Substitutions in a helical minibinder against an ArsR-type helix-turn-helix protein

The target, an HTH arsR-type domain-containing protein or one domain of it, has the sequence: MSTDSPQPAPPTSVTVSDPKSMRALAHPLRLRLLGILRVEGPRTVGQLSEVVDEAPGSVSYHLGTLAKFGFVVEAPELARDGRERWWRAAHDSTRFDMADVRDDPERLGASVAMRQMVLQHYLAEQLQALDLEAGLESDWLAATTSGDIAAYLTVDEAAELSAEVQALAERWWDRGRTPRDGTRAVRLLYAVFPRP

The starting binder, 83 residues long, has the sequence: SKILEEFLKKLKERIEKSDKKDQEKILDELLDDFLKGFKNPDQKKEIRKEVKELLKGYQSKDGFKQIDQFILDVRIFLRSFEQ

Backbone model:
Amino acid sequence: MSTDSPQPAPPTSVTVSDPKSMRALAHPLRLRLLGILRVEGPRTVGQLSEVVDEAPGSVSYHLGTLAKFGFVVEAPELARDGRERWWRAAHDSTRFDMADVRDDPERLGASVAMRQMVLQHYLAEQLQALDLEAGLESDWLAATTSGDIAAYLTVDEAAELSAEVQALAERWWDRGRTPRDGTRAVRLLYAVFPRP
Amino acid sequence: SKILEEFLKKLKERIEKSDKKDQEKILDELLDDFLKGFKNPDQKKEIRKEVKELLKGYQSKDGFKQIDQFILDVRIFLRSFEQ
């Protein structure tokens, strides 16, 4: 009768296809704010302002922009006294398919800008993780990995590799959707692309 | 584009040599010239507001950002309107 652990809700994602939504993600502070809300859960403007070290007015402006395009929502139900404005991510992830945008120059330009900004964002995160590595617990350090390969593949083999990597990432995301005792957030990044 | 890269070069040169209190005026002047090539008034307003927000991030006190990162962020944003 008294089970203590209800099953978590299915993960949600949003697919971004219009130029204005893509430009909403082509901003370093907006990517930081969205990432915090997706990984750590709801926050107030004040809490976010302190974490990102930006003025509350700027944080509030960028949350408004993200909300306009459906990436975040206000969560008034979390306010204890009605003075605090709480925000949460609207979805667990964002997905994007490059094949849909190549024939529309405005969408292509916005997509490239968004993709460049996302690359800069995750480079910064990796550099921060490297700076903190000396203080990382030994078992967590042993659990980390990094690397790359370059392999001569046909287009069909590259598509198969991409599908396998996506499936692996989705399985581990699904397994680790909510915090449990002894867990911490772990970032997995991947990319499969023809070498230039 | 050549127009974008000329704007970015001038922006870097003038911001680096300026006091913080003058930087918003400098940006407005350079944007006035850059935006002459745009027809849509709403798009011009969006660009001006967003680039001013990037400048504010660069100007934050202990969170100062390197000038080259500011210029890169502006380039990335403005290129989203090209083509």

The site has two parts. Binder helix 3 lies against target H27, P28, R30, S58, Y61 and H62, where its E50 forms a salt bridge with R30 and a hydrogen bond to Y61. Binder helix 4 lies against target A113, Q116, M117 and Q120, and its end reaches target R23. All structures and effects described here are predictions from modelling, and none has been checked by experiment. Each variant is compared with the template, the best design up to that point.

The first variant, R79->K, leaves predicted affinity essentially unchanged. In helix 4, R79 only grazes target G109 and Q116, and the lysine keeps the positive charge and the light touch on G109. The lost contact with Q116 appears to be worth little.

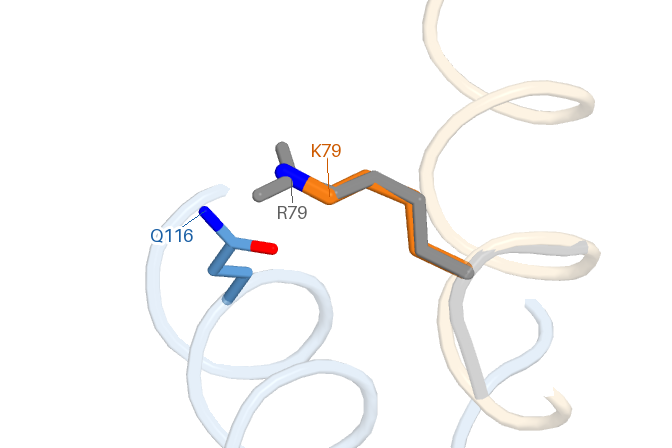
R79->K beside target Q116, with the old side chain in gray, the new one in orange and target residues in blue. In every panel, a dashed line is a polar contact in that particular model; a bond that most other predictions lack is treated as absent in the text.

D73->N + R79->Q also scores level with the template. Both substitutions replace a charged group on helix 4 with a neutral amide. D73 has only slight contact with target P28 and M117, and R79 is similarly peripheral. The variant cannot be placed reliably on the target, but the result suggests that this pair of charges is dispensable.

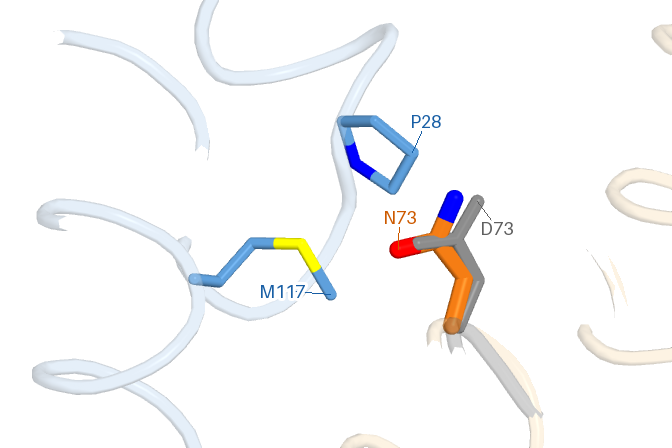
D73->N with target P28 and M117.

With K49->R + K65->R + L72->K, predicted affinity again holds steady. In the template, K49 of helix 3 rests against target Y61, K65 lies in a loop without lasting target contact, and L72 of helix 4 rests against target Q120. The first two substitutions conserve charge, whereas the third puts a charge in place of a hydrophobic group. The new contacts are uncertain, though the long aliphatic stem of lysine may partly stand in for leucine.

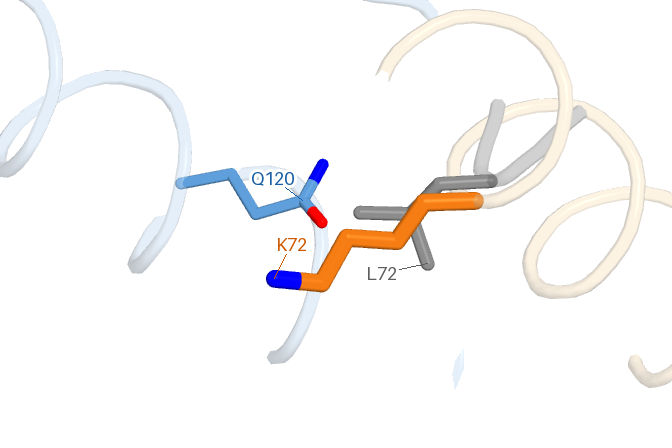
L72->K with target Q120.

I76->L is predicted to destabilize the complex. I76 sits in helix 4, fitted against target A113, Q116 and M117, and the leucine variant has no dependable binding mode. The two side chains have the same size and similar hydrophobicity, but isoleucine branches at the beta carbon and leucine one carbon farther out. This patch therefore seems sensitive to shape as well as to nonpolar character.

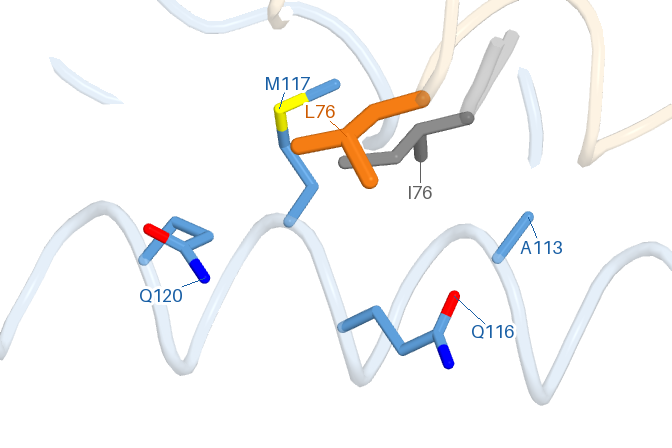
I76->L with target A113, Q116, M117 and Q120.

K49->V + E53->Q + L54->Y, all in helix 3, is neither superior nor inferior by the score. In the template, K49 lies on target Y61, E53 hydrogen-bonds to S58 while lying against Y61 and H62, and L54 covers H27 and P28. Glutamine retains the length and hydrogen-bonding ability of glutamate, and tyrosine still offers a broad nonpolar face. These similarities may explain the tolerance, although the variant's placement is unresolved.

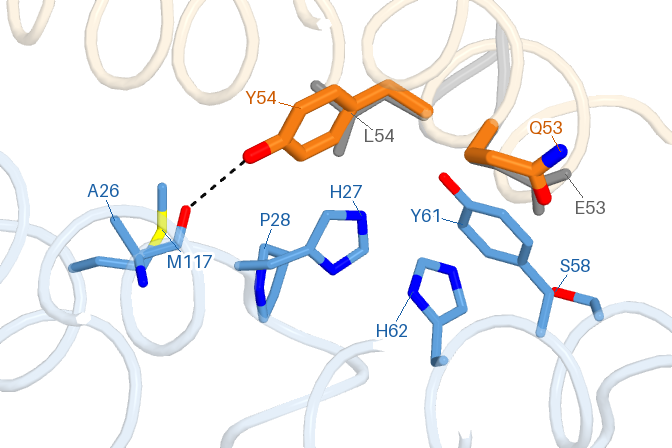
E53->Q + L54->Y with target residues including H27, P28, S58, Y61 and H62.

Predicted affinity is lower for L54->N + Q69->L + F77->L. Of the three original side chains, L54 has the most substantial contact, with target H27 and P28, while Q69 and F77 in helix 4 merely brush Q120 and A26, respectively. A small polar asparagine would be a poor cover for a proline ring. That explanation is tentative, since the variant lacks a well-defined pose and the other substitutions could contribute.

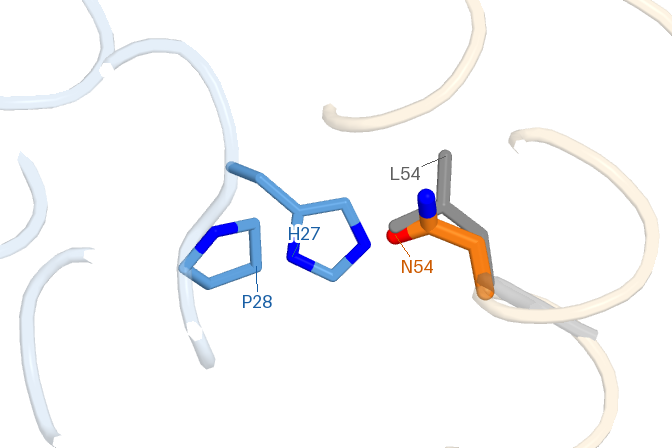
L54->N with target H27 and P28, the variant superimposed on the template's pose.

K49->Q + D73->Y + F77->Y is predicted to stabilize the complex and becomes the new template. Q49 stays against target Y61, as the lysine did, and Y77 makes only light contact with R23 and A26. The conspicuous change is at position 73. Where aspartate scarcely reached target P28 and M117, tyrosine lies against both and extends to Q120. An aromatic ring suits the nonpolar surfaces of proline and methionine, so Y73 is the likeliest source of the gain, although its effect is not isolated.

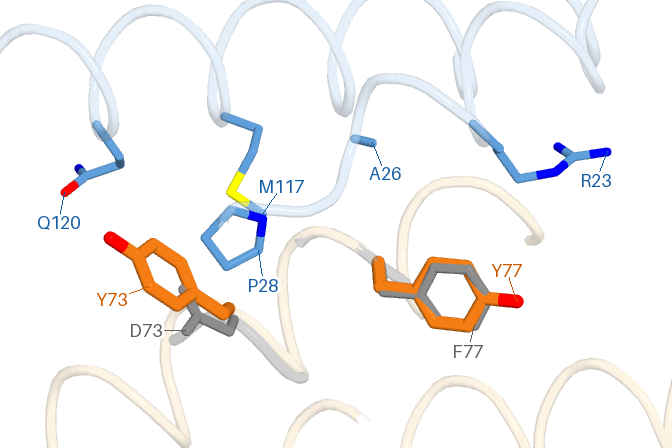
D73->Y + F77->Y with target R23, A26, P28, M117 and Q120.

Predicted affinity decreases sharply with E53->D + Y73->F + F81->G, and no reliable pose emerges. Each substitution trims an interface side chain. Aspartate may be too short to reproduce the hydrogen bond from E53 to target S58. Phenylalanine keeps the ring of Y73 but lacks its hydroxyl. Glycine removes the ring that F81 lays against target R23 and may also loosen the end of helix 4. The loss cannot be apportioned among them.

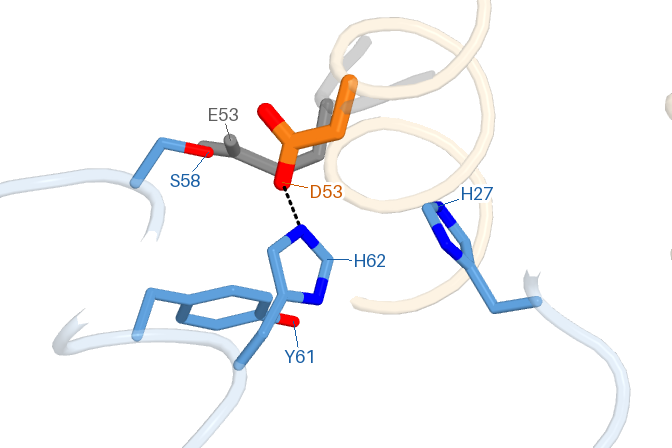
E53->D with target H27, S58, Y61 and H62.

F81->D + Q83->W is inferior by the score. In the template, F81 rests against target R23, and the terminal Q83 just reaches P105. Neither replacement holds a persistent contact with the target. Aspartate could in principle pair with arginine, but no such salt bridge is maintained. Both variants that remove the ring at position 81 have lower predicted affinity, which suggests that R23 is better met by a flat aromatic face.

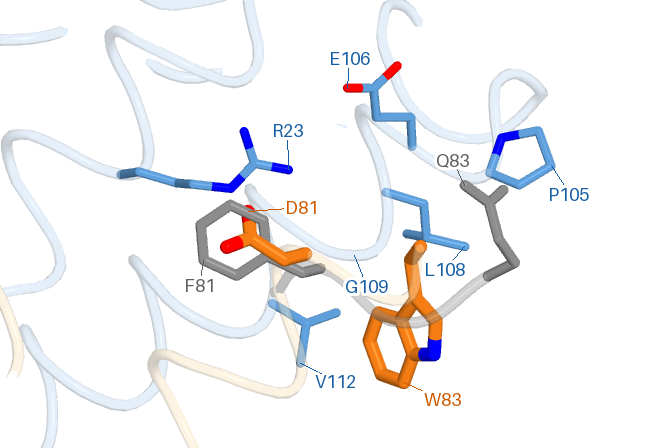
F81->D + Q83->W with target residues including R23, P105, E106 and G109.

L54->R + L72->Y + Y77->P is predicted to destabilize the complex severely. The substitutions put a charge where L54 covers target P28, a bulky ring where L72 meets Q120, and a proline where Y77 skims R23 and A26. Proline lacks the backbone NH needed for helical hydrogen bonding, so it may distort helix 4. With three changes and no trustworthy pose, the cause remains open.

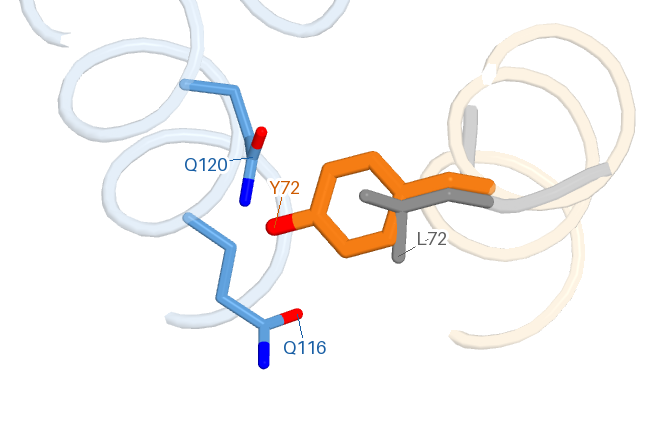
L72->Y with target Q116 and Q120, the variant superimposed on the template's pose.

Q83->N has no appreciable effect on predicted affinity. The glutamine at the binder's C terminus makes glancing contact with target P105, and the shorter asparagine does the same with P105 and E106. Both amides remain at the margin of the interface, where their length seems unimportant.

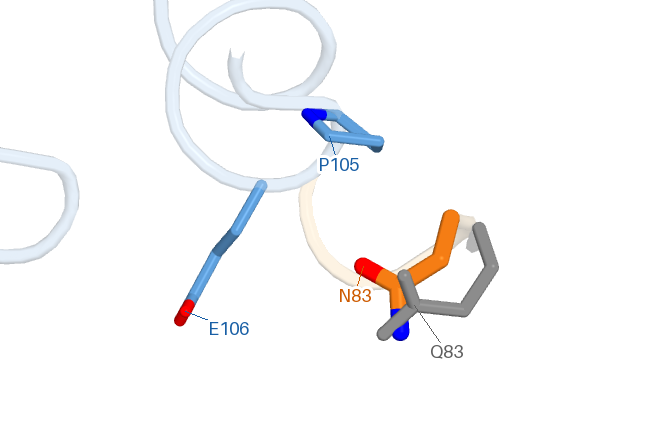
Q83->N with target P105 and E106.

With E50->D, predicted affinity increases greatly, and the variant replaces the template. In helix 3, E50 forms a salt bridge with target R30 and both hydrogen-bonds to and lies against Y61. Aspartate gives up the packing on Y61 but preserves the salt bridge and the hydrogen bond. It also settles against target H27, with which it makes a hydrogen bond involving the backbone. Because this is a single substitution, the gain belongs to the removal of one methylene group. The shorter side chain probably holds the carboxylate where it can satisfy more partners, with less flexibility to lose on binding.

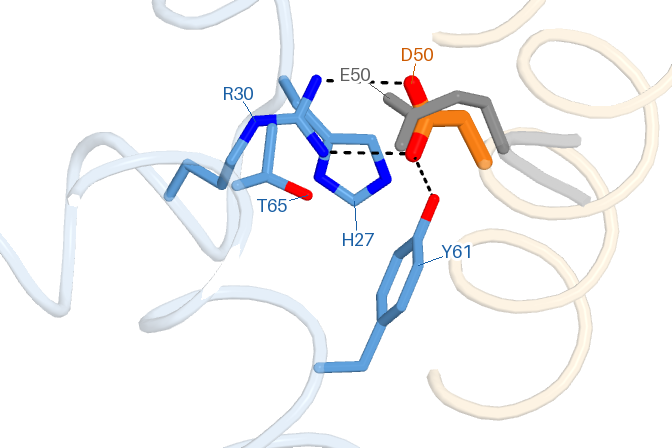
E50->D with target H27, R30, Y61 and T65.

E82->Q scores about the same as the template. This residue lies in the tail beyond helix 4 and skims target P105 and G109, whether it is an acid or an amide. Neither neighbor is charged, which may be why neutralizing it matters so little.

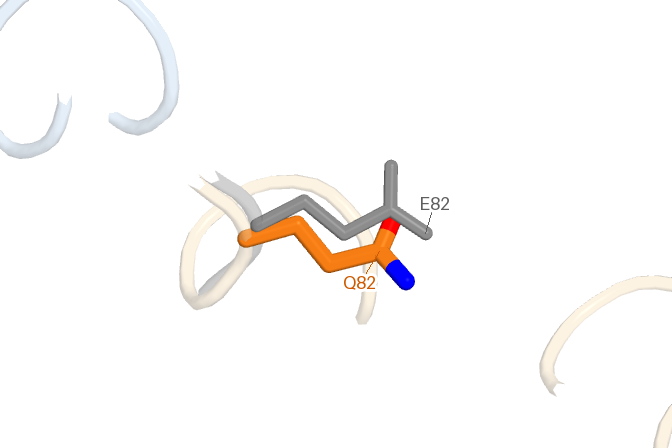
E82->Q, with no target residue near enough to be drawn.

Predicted affinity is much lower for L72->T + I76->W. Threonine shortens the side chain that meets target Q120 and is less favorable in a helix than leucine. Tryptophan brings a large, rigid ring system to the place where I76 fits against A113, Q116 and M117. The variant's binding mode is uncertain and the two effects are not separated, but a poor fit at position 76 would agree with the earlier result for leucine.

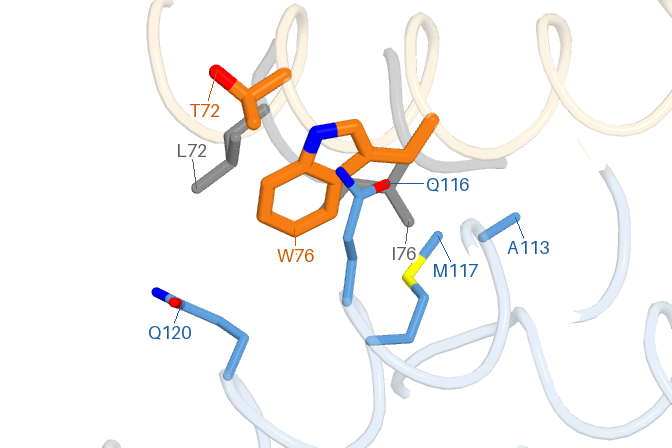
L72->T + I76->W with target A113, Q116, M117 and Q120.

E46->T + Q66->D is superior by the score and is carried forward as the template. Position 46 in helix 3 has only marginal contact with target Y61, before and after the substitution. Position 66, in the loop preceding helix 4, has no consistent target contact with either side chain. The contacts do not explain this gain, and neither substitution can be credited alone.

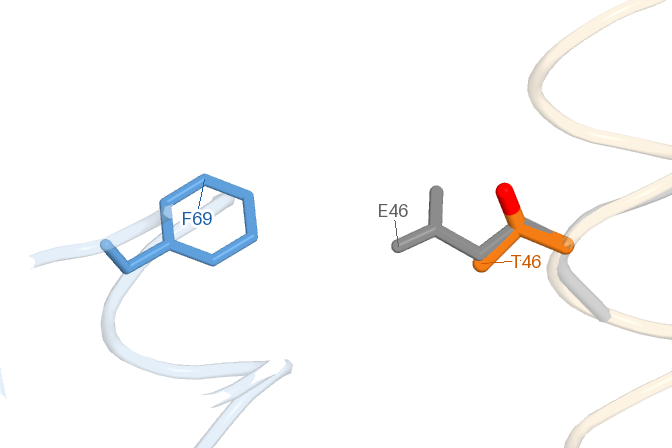
E46->T with target F69.

F81->Y makes no clear difference to predicted affinity, so the template keeps phenylalanine. Tyrosine lies against target R23 just as F81 does. The result supports the inference that the ring is the useful feature here, with the added hydroxyl contributing little.

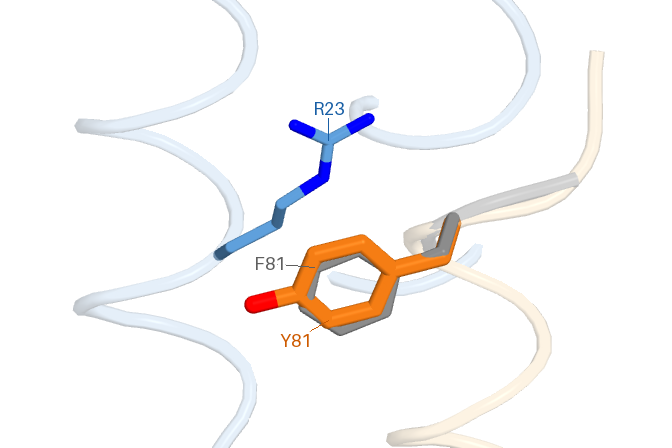
F81->Y with target R23.

The best design overall carries E46->T + K49->Q + E50->D + Q66->D + D73->Y + F77->Y. Its predicted affinity is far higher than that of the starting binder, and its interface is modelled with confidence. Its sequence is: SKILEEFLKKLKERIEKSDKKDQEKILDELLDDFLKGFKNPDQKKTIRQDVKELLKGYQSKDGFKDIDQFILYVRIYLRSFEQ

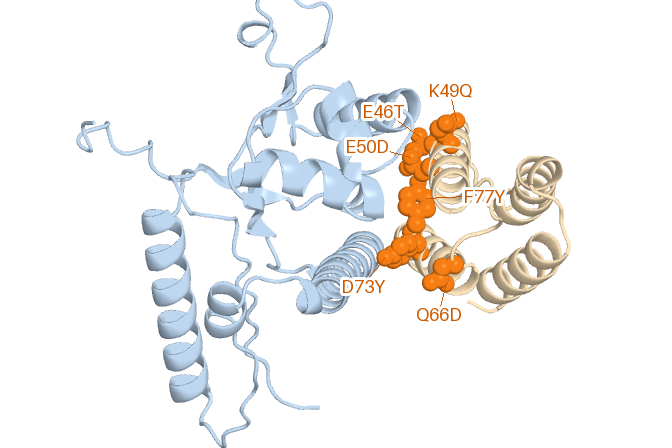
The final complex, with the target in pale blue, the binder in pale orange and the side chains that differ from the start as orange spheres.

On binder helix 3, the predictions favor a short acidic side chain at position 50, where aspartate engages target H27, R30 and Y61 together. Beside it, they favor a long polar side chain at 53, glutamate or possibly glutamine, for S58, Y61 and H62, and a nonpolar surface at 54 for H27 and P28. Position 49, against Y61, appears permissive.

On helix 4, they favor tyrosine at 73 to span target P28, M117 and Q120, and isoleucine at 76 for A113, Q116 and M117. L72 meets Q120, while the backbone hydrogen bond of S80 and an aromatic ring at 81 hold R23. Positions 79, 82 and 83 tolerate conservative substitutions without gain.

The clearest thing to avoid is reshaping I76, since even leucine lowers predicted affinity. Variants with several substitutions also argue, less directly, against shortening E53, placing asparagine or arginine at 54, putting tyrosine or threonine at 72, introducing proline into helix 4, and removing the ring at 81.